# Nanobody contacts on an Omp19-like domain from Histidinibacterium lentulum

## The target and its site

The target was an Omp19 domain-containing protein from *Histidinibacterium lentulum*, annotated as an alkaline proteinase inhibitor and outer membrane lipoprotein. The sequence used may be only one domain of it.

Target sequence: MAQPVAGAPPQGTAPAPASLQERLSGSRLDLREQGGDAEPMTMLLNADGTSQTSVAGLTLTARWQATGDQLCQTDVRFMGMPSDDPSPQCVRVAVSGDRITMTGPGSDGDPETMTGTITPL

The binder was a nanobody, numbered sequentially along its chain.

Starting nanobody: QVQLQESGGGLVQAGGSLRLSCAASGSIKLPNVVTWYRQAPGKQREWVATMVVFLKNIYASSVEGRFTLSRDNAKNTVYLQMNSLKPEDTAVYYCNLRIRGVDYWGQGTQVTVSS

Complex structures were predicted, and effects on binding were inferred from how those models scored at the interface; nothing was measured, and whether any design truly binds is unknown.

The site combined a greasy strand surface (Val55, Leu58, Leu60, Val91, Met102, Met114) with Phe78 from a neighbouring loop and acidic residues around it, including Asp37, Glu39, Asp85 and Glu112. In the starting model, CDR2 of the nanobody lay over the strands, while CDR1 and CDR3 reached the Asp37–Glu39 loop. Each mutant below was compared with the current lead, which at first was the starting design.

## The CDR3 arm and the CDR2 loop

The R100K swap seemed, by prediction, not to matter for binding, and the starting design remained the current lead. In CDR3, Arg100 formed a salt bridge with target Asp37 and a backbone hydrogen bond to Glu39. Lys100 kept both and also lay against Asp37. Retaining the positive charge probably accounts for the tolerance.

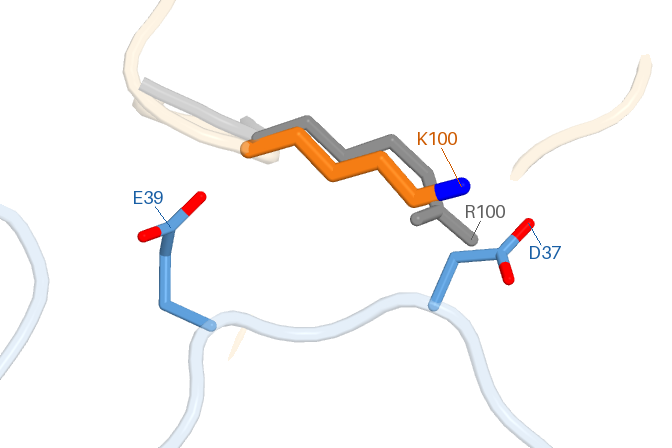
R100K beside target Asp37 and Glu39, with the old side chain in gray, the new one in orange and target residues in blue. In every panel, a dashed line is a polar contact in that particular model; the description keeps to bonds found in a majority of the models.

With the F54D swap, interaction with the target was predicted to be strongly disfavoured, and the lead was kept. Phe54, in CDR2, had covered target Met43, Val91, Met102, Glu112 and Met114. The model could not settle the Asp54 mutant into a trustworthy pose, so its contacts cannot be compared. A negative charge was probably ill suited to this greasy patch beside an acidic residue.

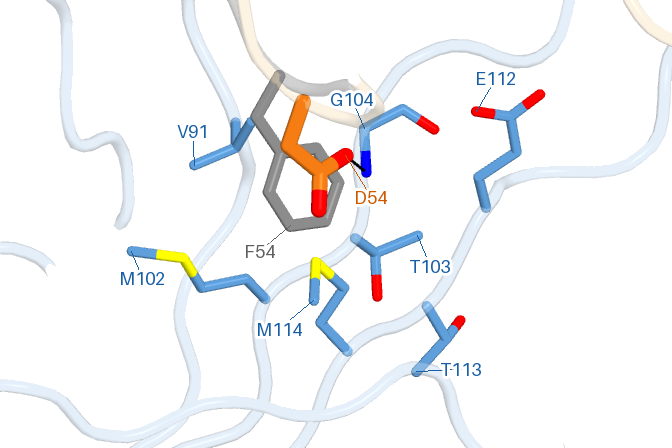
F54D with target residues Val91, Met102, Thr103, Gly104, Glu112, Thr113 and Met114.

Our model estimated that Y59K did not change binding, so the lead stood. Tyr59, late in CDR2, had only brushed target Pro82. Lys59 lay against Asp84 and formed a salt bridge with it, and binder Gly65 gained a backbone hydrogen bond to the same residue. Binder Ile58, however, lost Leu60 and Val76, which may have offset the new charge pairing.

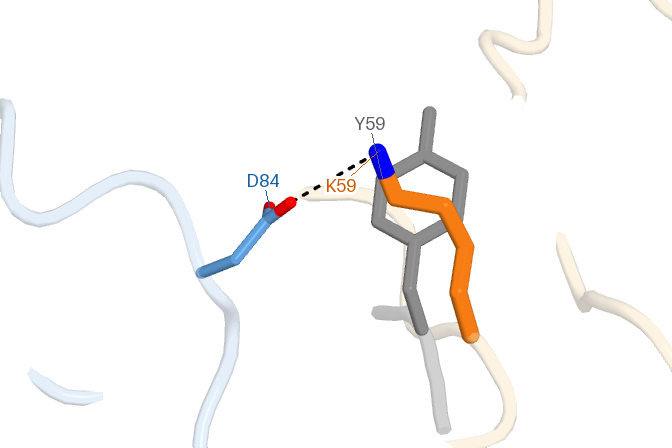
Y59K with target Asp84.

For the G101K mutant, predicted binding probably persisted unchanged, and the lead was again retained. Gly101, in CDR3, held target Glu39 through a backbone hydrogen bond, and Lys101 did the same. Ile58 lost its contact with Leu60. Because the backbone made the listed contact, the side chain was probably of little consequence.

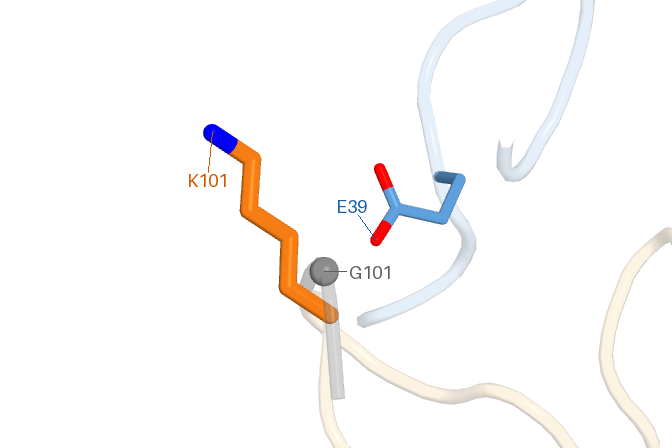
G101K with target Glu39.

The L55V swap seemed, in the model, not to matter for binding; the lead did not change. Leu55, in CDR2, had touched target Thr53, Leu60, Gln73 and Val76, and Val55 gave up only Gln73. Nearby, binder Lys56 gained packing against Val76 but lost its hydrogen bond to Ser87, while Phe54 left Met43 and Ile58 left Val76. Both side chains are hydrophobic, which may explain the similar result.

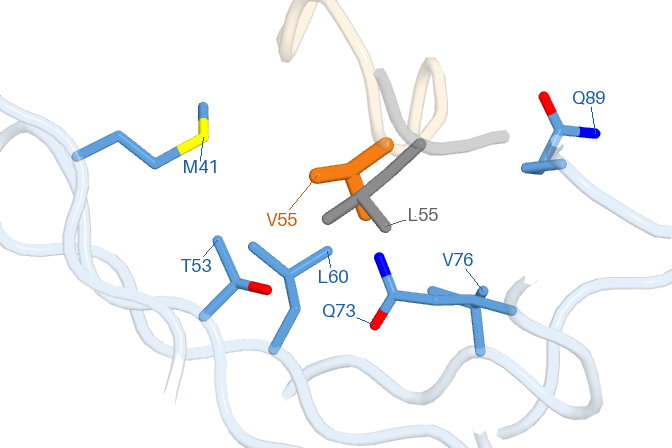
L55V with target residues Met41, Thr53, Leu60, Gln73, Val76 and Gln89.

## The Asp37–Glu39 loop and its surroundings

With the I99R swap, interaction with the target was predicted to be unaffected, and the lead was kept. Ile99, in CDR3, had made only marginal contact with target Asp37 and Glu39. Arg99 packed against Asp37 and formed a salt bridge with it, and neighbouring Arg100 also closed on that residue. The contacts do not explain why these additions brought no predicted gain.

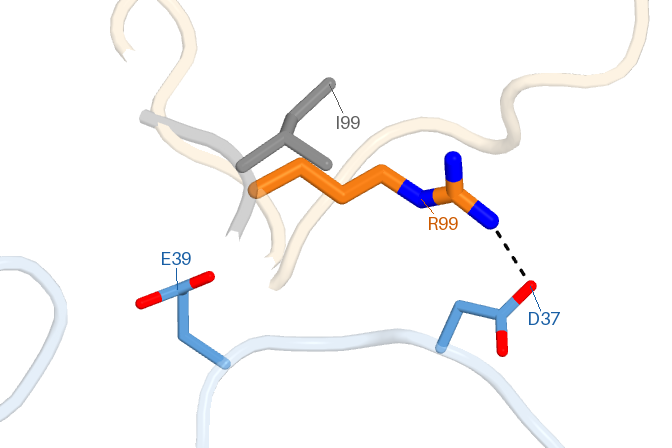
I99R with target Asp37 and Glu39.

Our model estimated that N32P did not change binding, leaving the lead in place. Asn32, in CDR1, had touched target Ala38 and Glu39, and its side chain had hydrogen-bonded to the backbone of Glu39. Pro32 lost that bond and Ala38 but kept Glu39 and reached Val55. Arg100 gained packing against Asp37, while Phe54 lost Met43 and Ile58 lost Leu60. The new nonpolar contact with Val55 may have compensated for the lost polar one.

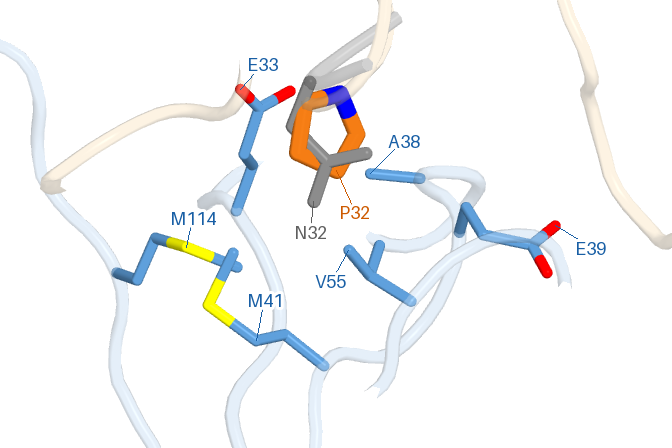
N32P with target residues Glu33, Ala38, Glu39, Met41, Val55 and Met114.

For the V52P/V53L/N57K mutant, predicted binding probably deteriorated, and the lead was retained. All three positions are in CDR2. Pro52 kept Val52's contact with target Leu60, Leu53 kept Glu112 and added Met114, and Lys57 gained packing and a side-chain hydrogen bond to the backbone of Ser107. Elsewhere, Phe54 lost Met43 and Arg71 lost its backbone bond to Ser107. The contacts do not clearly explain the decline, and the three swaps cannot be separated.

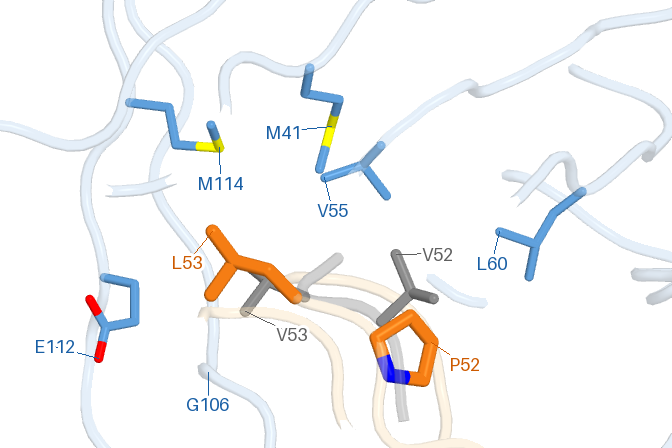
V52P and V53L with target residues Met41, Val55, Leu60, Gly106, Glu112 and Met114.

The I99L swap seemed to help predicted binding, and this mutant became the current lead. Where Ile99 had only grazed target Asp37 and Glu39, Leu99 packed against Asp37. That contact alone cannot be the explanation, since Arg99 had made it too without a predicted gain; the reason remains unclear.

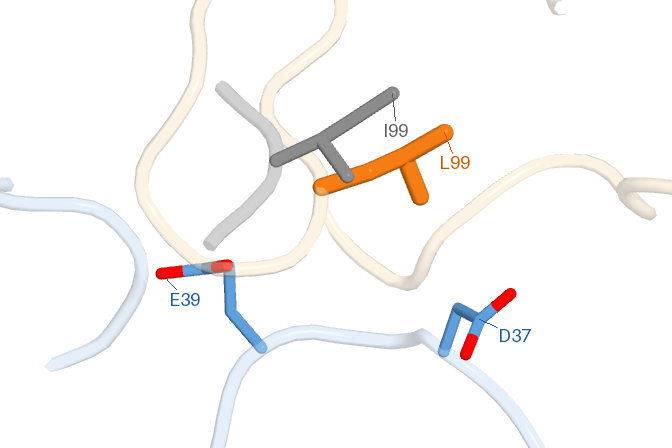
I99L with target Asp37 and Glu39.

## The centre of CDR2

With the F54W swap, made on the I99L lead, interaction with the target was predicted to be disfavoured, and the lead was kept. Trp54 retained target Val91, Met102, Gly104, Glu112 and Met114, added Thr103 and Thr113, and hydrogen-bonded through its side chain to the backbone of Glu112. It lost Met43, and binder Arg71 lost its salt bridge with Glu112. The larger aromatic may have fitted less well despite its wider contacts.

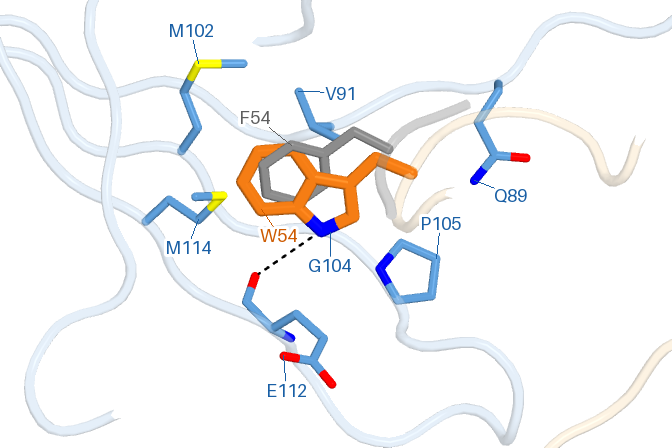
F54W with target residues Gln89, Val91, Met102, Gly104, Pro105, Glu112 and Met114.

Our model estimated that V52W greatly boosted binding, and the mutant became the current lead, carrying both V52W and I99L. Val52 had touched only target Leu60; Trp52 covered Val55, Leu58, Leu60 and Phe78. Binder Thr50 also met Phe78, and Leu55 met Gln89. Asn32 exchanged its contacts with Ala38 and Glu39 for a hydrogen bond to Glu33, while Val33 left Ala56. The large aromatic side chain probably suited this broad hydrophobic surface.

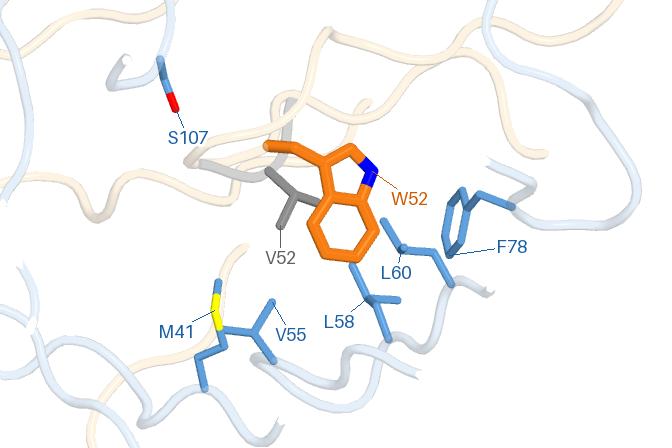
V52W with target residues Met41, Val55, Leu58, Leu60, Phe78 and Ser107.

For the F54L mutant, predicted binding probably deteriorated, and the lead was retained. In this lead, Phe54 touched target Met41, Val91, Met102, Gly104, Glu112 and Met114, with a backbone-to-backbone hydrogen bond to Pro105. Leu54 lost Met41, moved that bond to Gly106 and added a backbone bond to Glu112. The pose shifted: binder Trp52 gained Thr53 and Val53 gained Met41 and Val55, but Trp47, Leu55 and Lys56 lost Met79, Leu60 and Asp85, respectively. Losing the aromatic ring may have weakened the fit.

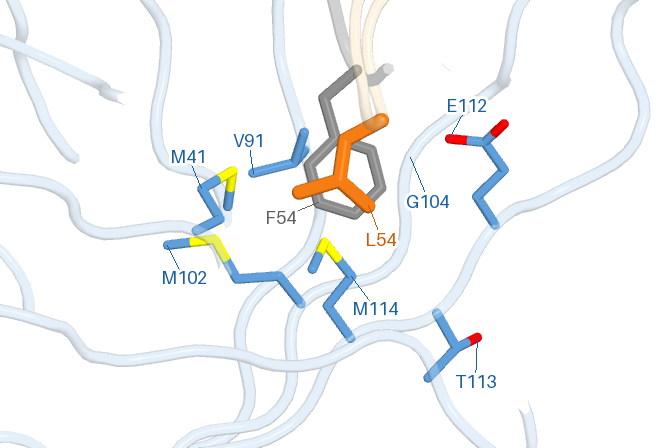
F54L with target residues Met41, Val91, Met102, Gly104, Glu112, Thr113 and Met114.

The W52Y/F54M/I58Y combination seemed to hurt predicted binding, so the lead stood. Tyr52 kept target Val55 and Phe78 but lost Leu58 and Leu60. Met54 gained Thr113 but lost Met41, Gly104 and the bond to Pro105. Tyr58 added Leu60, Val76 and a hydrogen bond to Gln89 to its predecessor's contact with Phe78. Binder Lys29 gained a salt bridge with Glu33, though Asn32 lost its bond there. Reduced coverage by residues 52 and 54 may have outweighed these gains, but no single swap can be blamed.

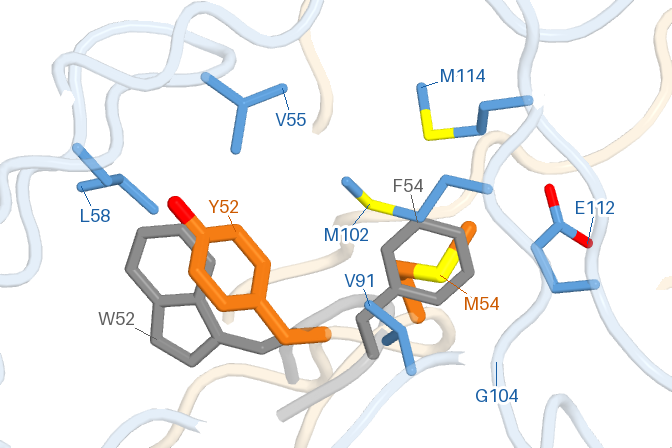
W52Y and F54M with target residues Val55, Leu58, Val91, Met102, Gly104, Glu112 and Met114.

## CDR2 from centre to flank

With the K56G swap, interaction with the target was predicted to be strongly disfavoured, and the lead was kept. Lys56 had packed against target Asp85 and Gln89, formed a salt bridge with Asp85 and made a backbone hydrogen bond to Gln89. Gly56 retained only a glancing touch on Gln89. Loss of the long, positively charged side chain beside an acidic residue probably contributed.

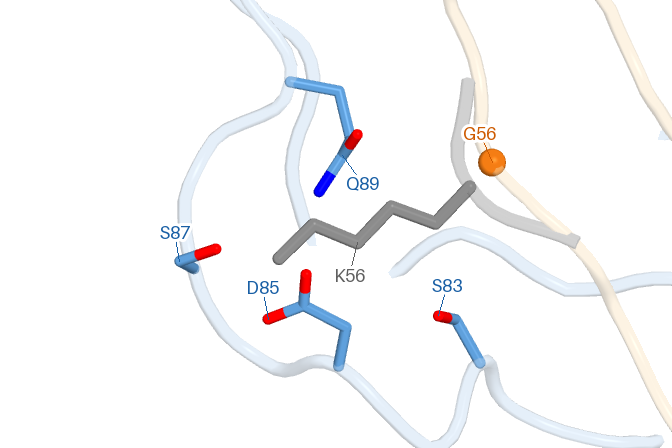
K56G with target residues Ser83, Asp85, Ser87 and Gln89.

Our model estimated that W52V/V53I/L99R greatly diminished binding, and the lead did not change. Val52 touched only target Leu60, where Trp52 had also covered Val55, Leu58 and Phe78. Ile53 still met Glu112, and Arg99 added a salt bridge to the packing against Asp37. Binder Thr50 lost Phe78 and Trp47 lost Met79. The reduced hydrophobic cover at position 52 is a likely contributor, but the swaps were not tested apart.

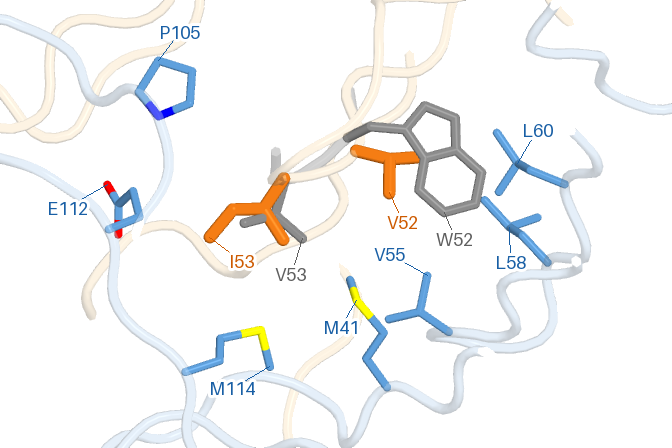
W52V and V53I with target residues Met41, Val55, Leu58, Leu60, Pro105, Glu112 and Met114.

For the F54V mutant, predicted binding probably deteriorated, and the lead was retained. Val54 kept target Val91, Met102, Glu112 and Met114 and gained Thr113 and a backbone hydrogen bond to Glu112. It lost Met41, Gly104 and the bond to Pro105. Trp47, Trp52 and Leu55 also lost contacts, and binder Glu64 came near like-charged Asp85. The smaller side chain probably filled the patch less fully.

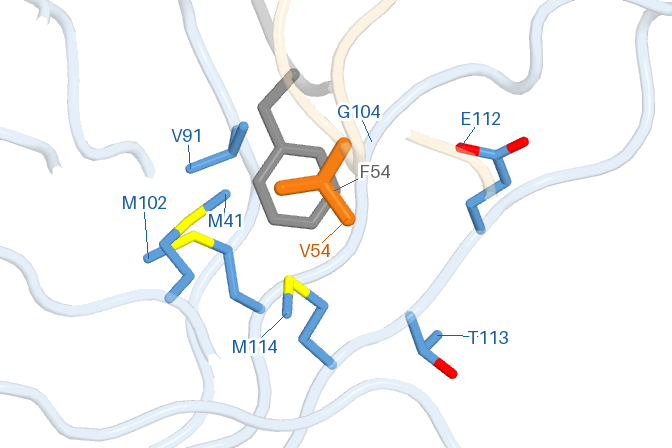
F54V with target residues Met41, Val91, Met102, Gly104, Glu112, Thr113 and Met114.

The F54I swap seemed to hurt predicted binding, and the lead stood. Ile54 kept target Met102 and Met114 and gained Thr103 and Thr113, but lost Met41, Val91, Gly104, Glu112 and the bond to Pro105. Lys56 gained a hydrogen bond to Ser87, whereas Asn32 lost its bond to Glu33. Again, a smaller, non-aromatic side chain probably covered this surface less well.

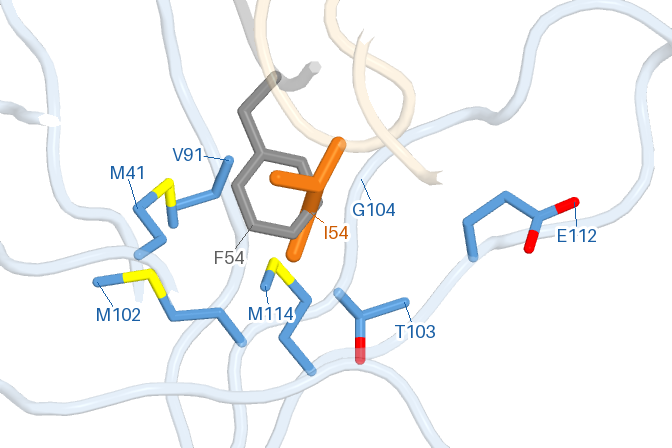
F54I with target residues Met41, Val91, Met102, Thr103, Gly104, Glu112 and Met114.

## The tip of CDR2

With the L55W/N57R/G101A combination, interaction with the target was predicted to be favoured, and this mutant became the current lead. Leu55 had touched target Leu60, Gln73 and Gln89; Trp55 instead lay against Pro105, Gly106 and Ser107. Residue 57 had no steady contact before or after, and residue 101 kept its backbone hydrogen bond to Glu39. Trp52 gained Thr53 and Val53 gained Met41 and Val55, while Lys56 lost Asp85. The broad new contact of Trp55 may have helped, but the gain belongs to the trio.

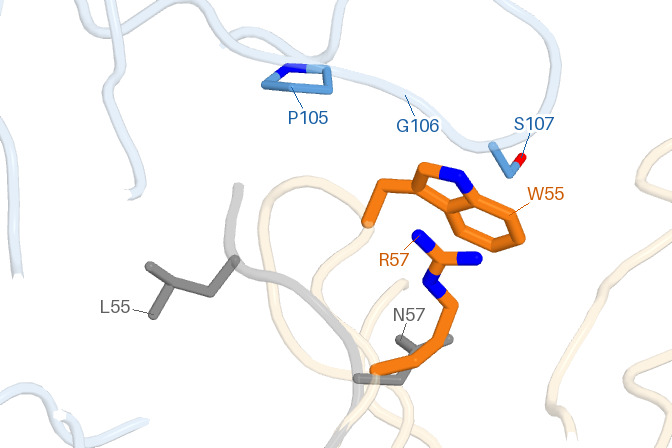
L55W and N57R with target residues Pro105, Gly106 and Ser107, the old binder laid onto the new pose.

## The final design

The last lead was the best overall, predicted to bind far better than the starting design. It carried V52W, L55W, N57R, I99L and G101A.

Final nanobody: QVQLQESGGGLVQAGGSLRLSCAASGSIKLPNVVTWYRQAPGKQREWVATMWVFWKRIYASSVEGRFTLSRDNAKNTVYLQMNSLKPEDTAVYYCNLRLRAVDYWGQGTQVTVSS

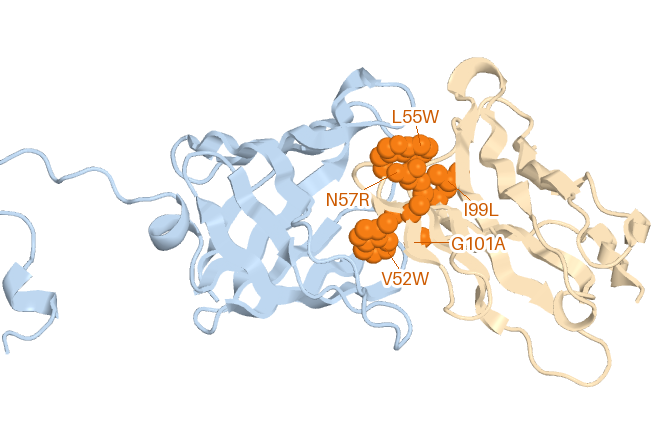
The whole final complex, with the target in pale blue, the binder in pale orange and side chains that differ from the start as orange spheres.

## What this target wants from a binder

The predictions favor a CDR2 that covers the hydrophobic strands with large side chains. Position 52 carries much of the interface: tryptophan brought a large predicted gain over valine on its own. Position 54 favors phenylalanine. Aspartate, tryptophan, leucine, valine and isoleucine all fared worse there singly, so neither greasiness nor size alone is enough. Methionine was tried only in a losing combination.

Position 56 favors lysine over glycine, although the final model placed that lysine against Leu60, Val76 and Gln89 rather than Asp85. At position 55, valine matched leucine in the starting design; tryptophan looks promising near Pro105–Ser107, but was tested only alongside other swaps.

In CDR3, a positive charge at position 100 suits Asp37, with arginine and lysine about equal. Position 99 favors leucine over isoleucine, while arginine there gave no gain alone. Position 101 works through its backbone and tolerated lysine. Proline at 32 and lysine at 59 were also neutral, so these positions look permissive, at least in the starting design.

What to avoid, on these predictions, is a negative charge at 54, loss of the lysine side chain at 56, and trading broad hydrophobic cover at 52 for an extra salt bridge at the edge. That last caution rests partly on combined swaps.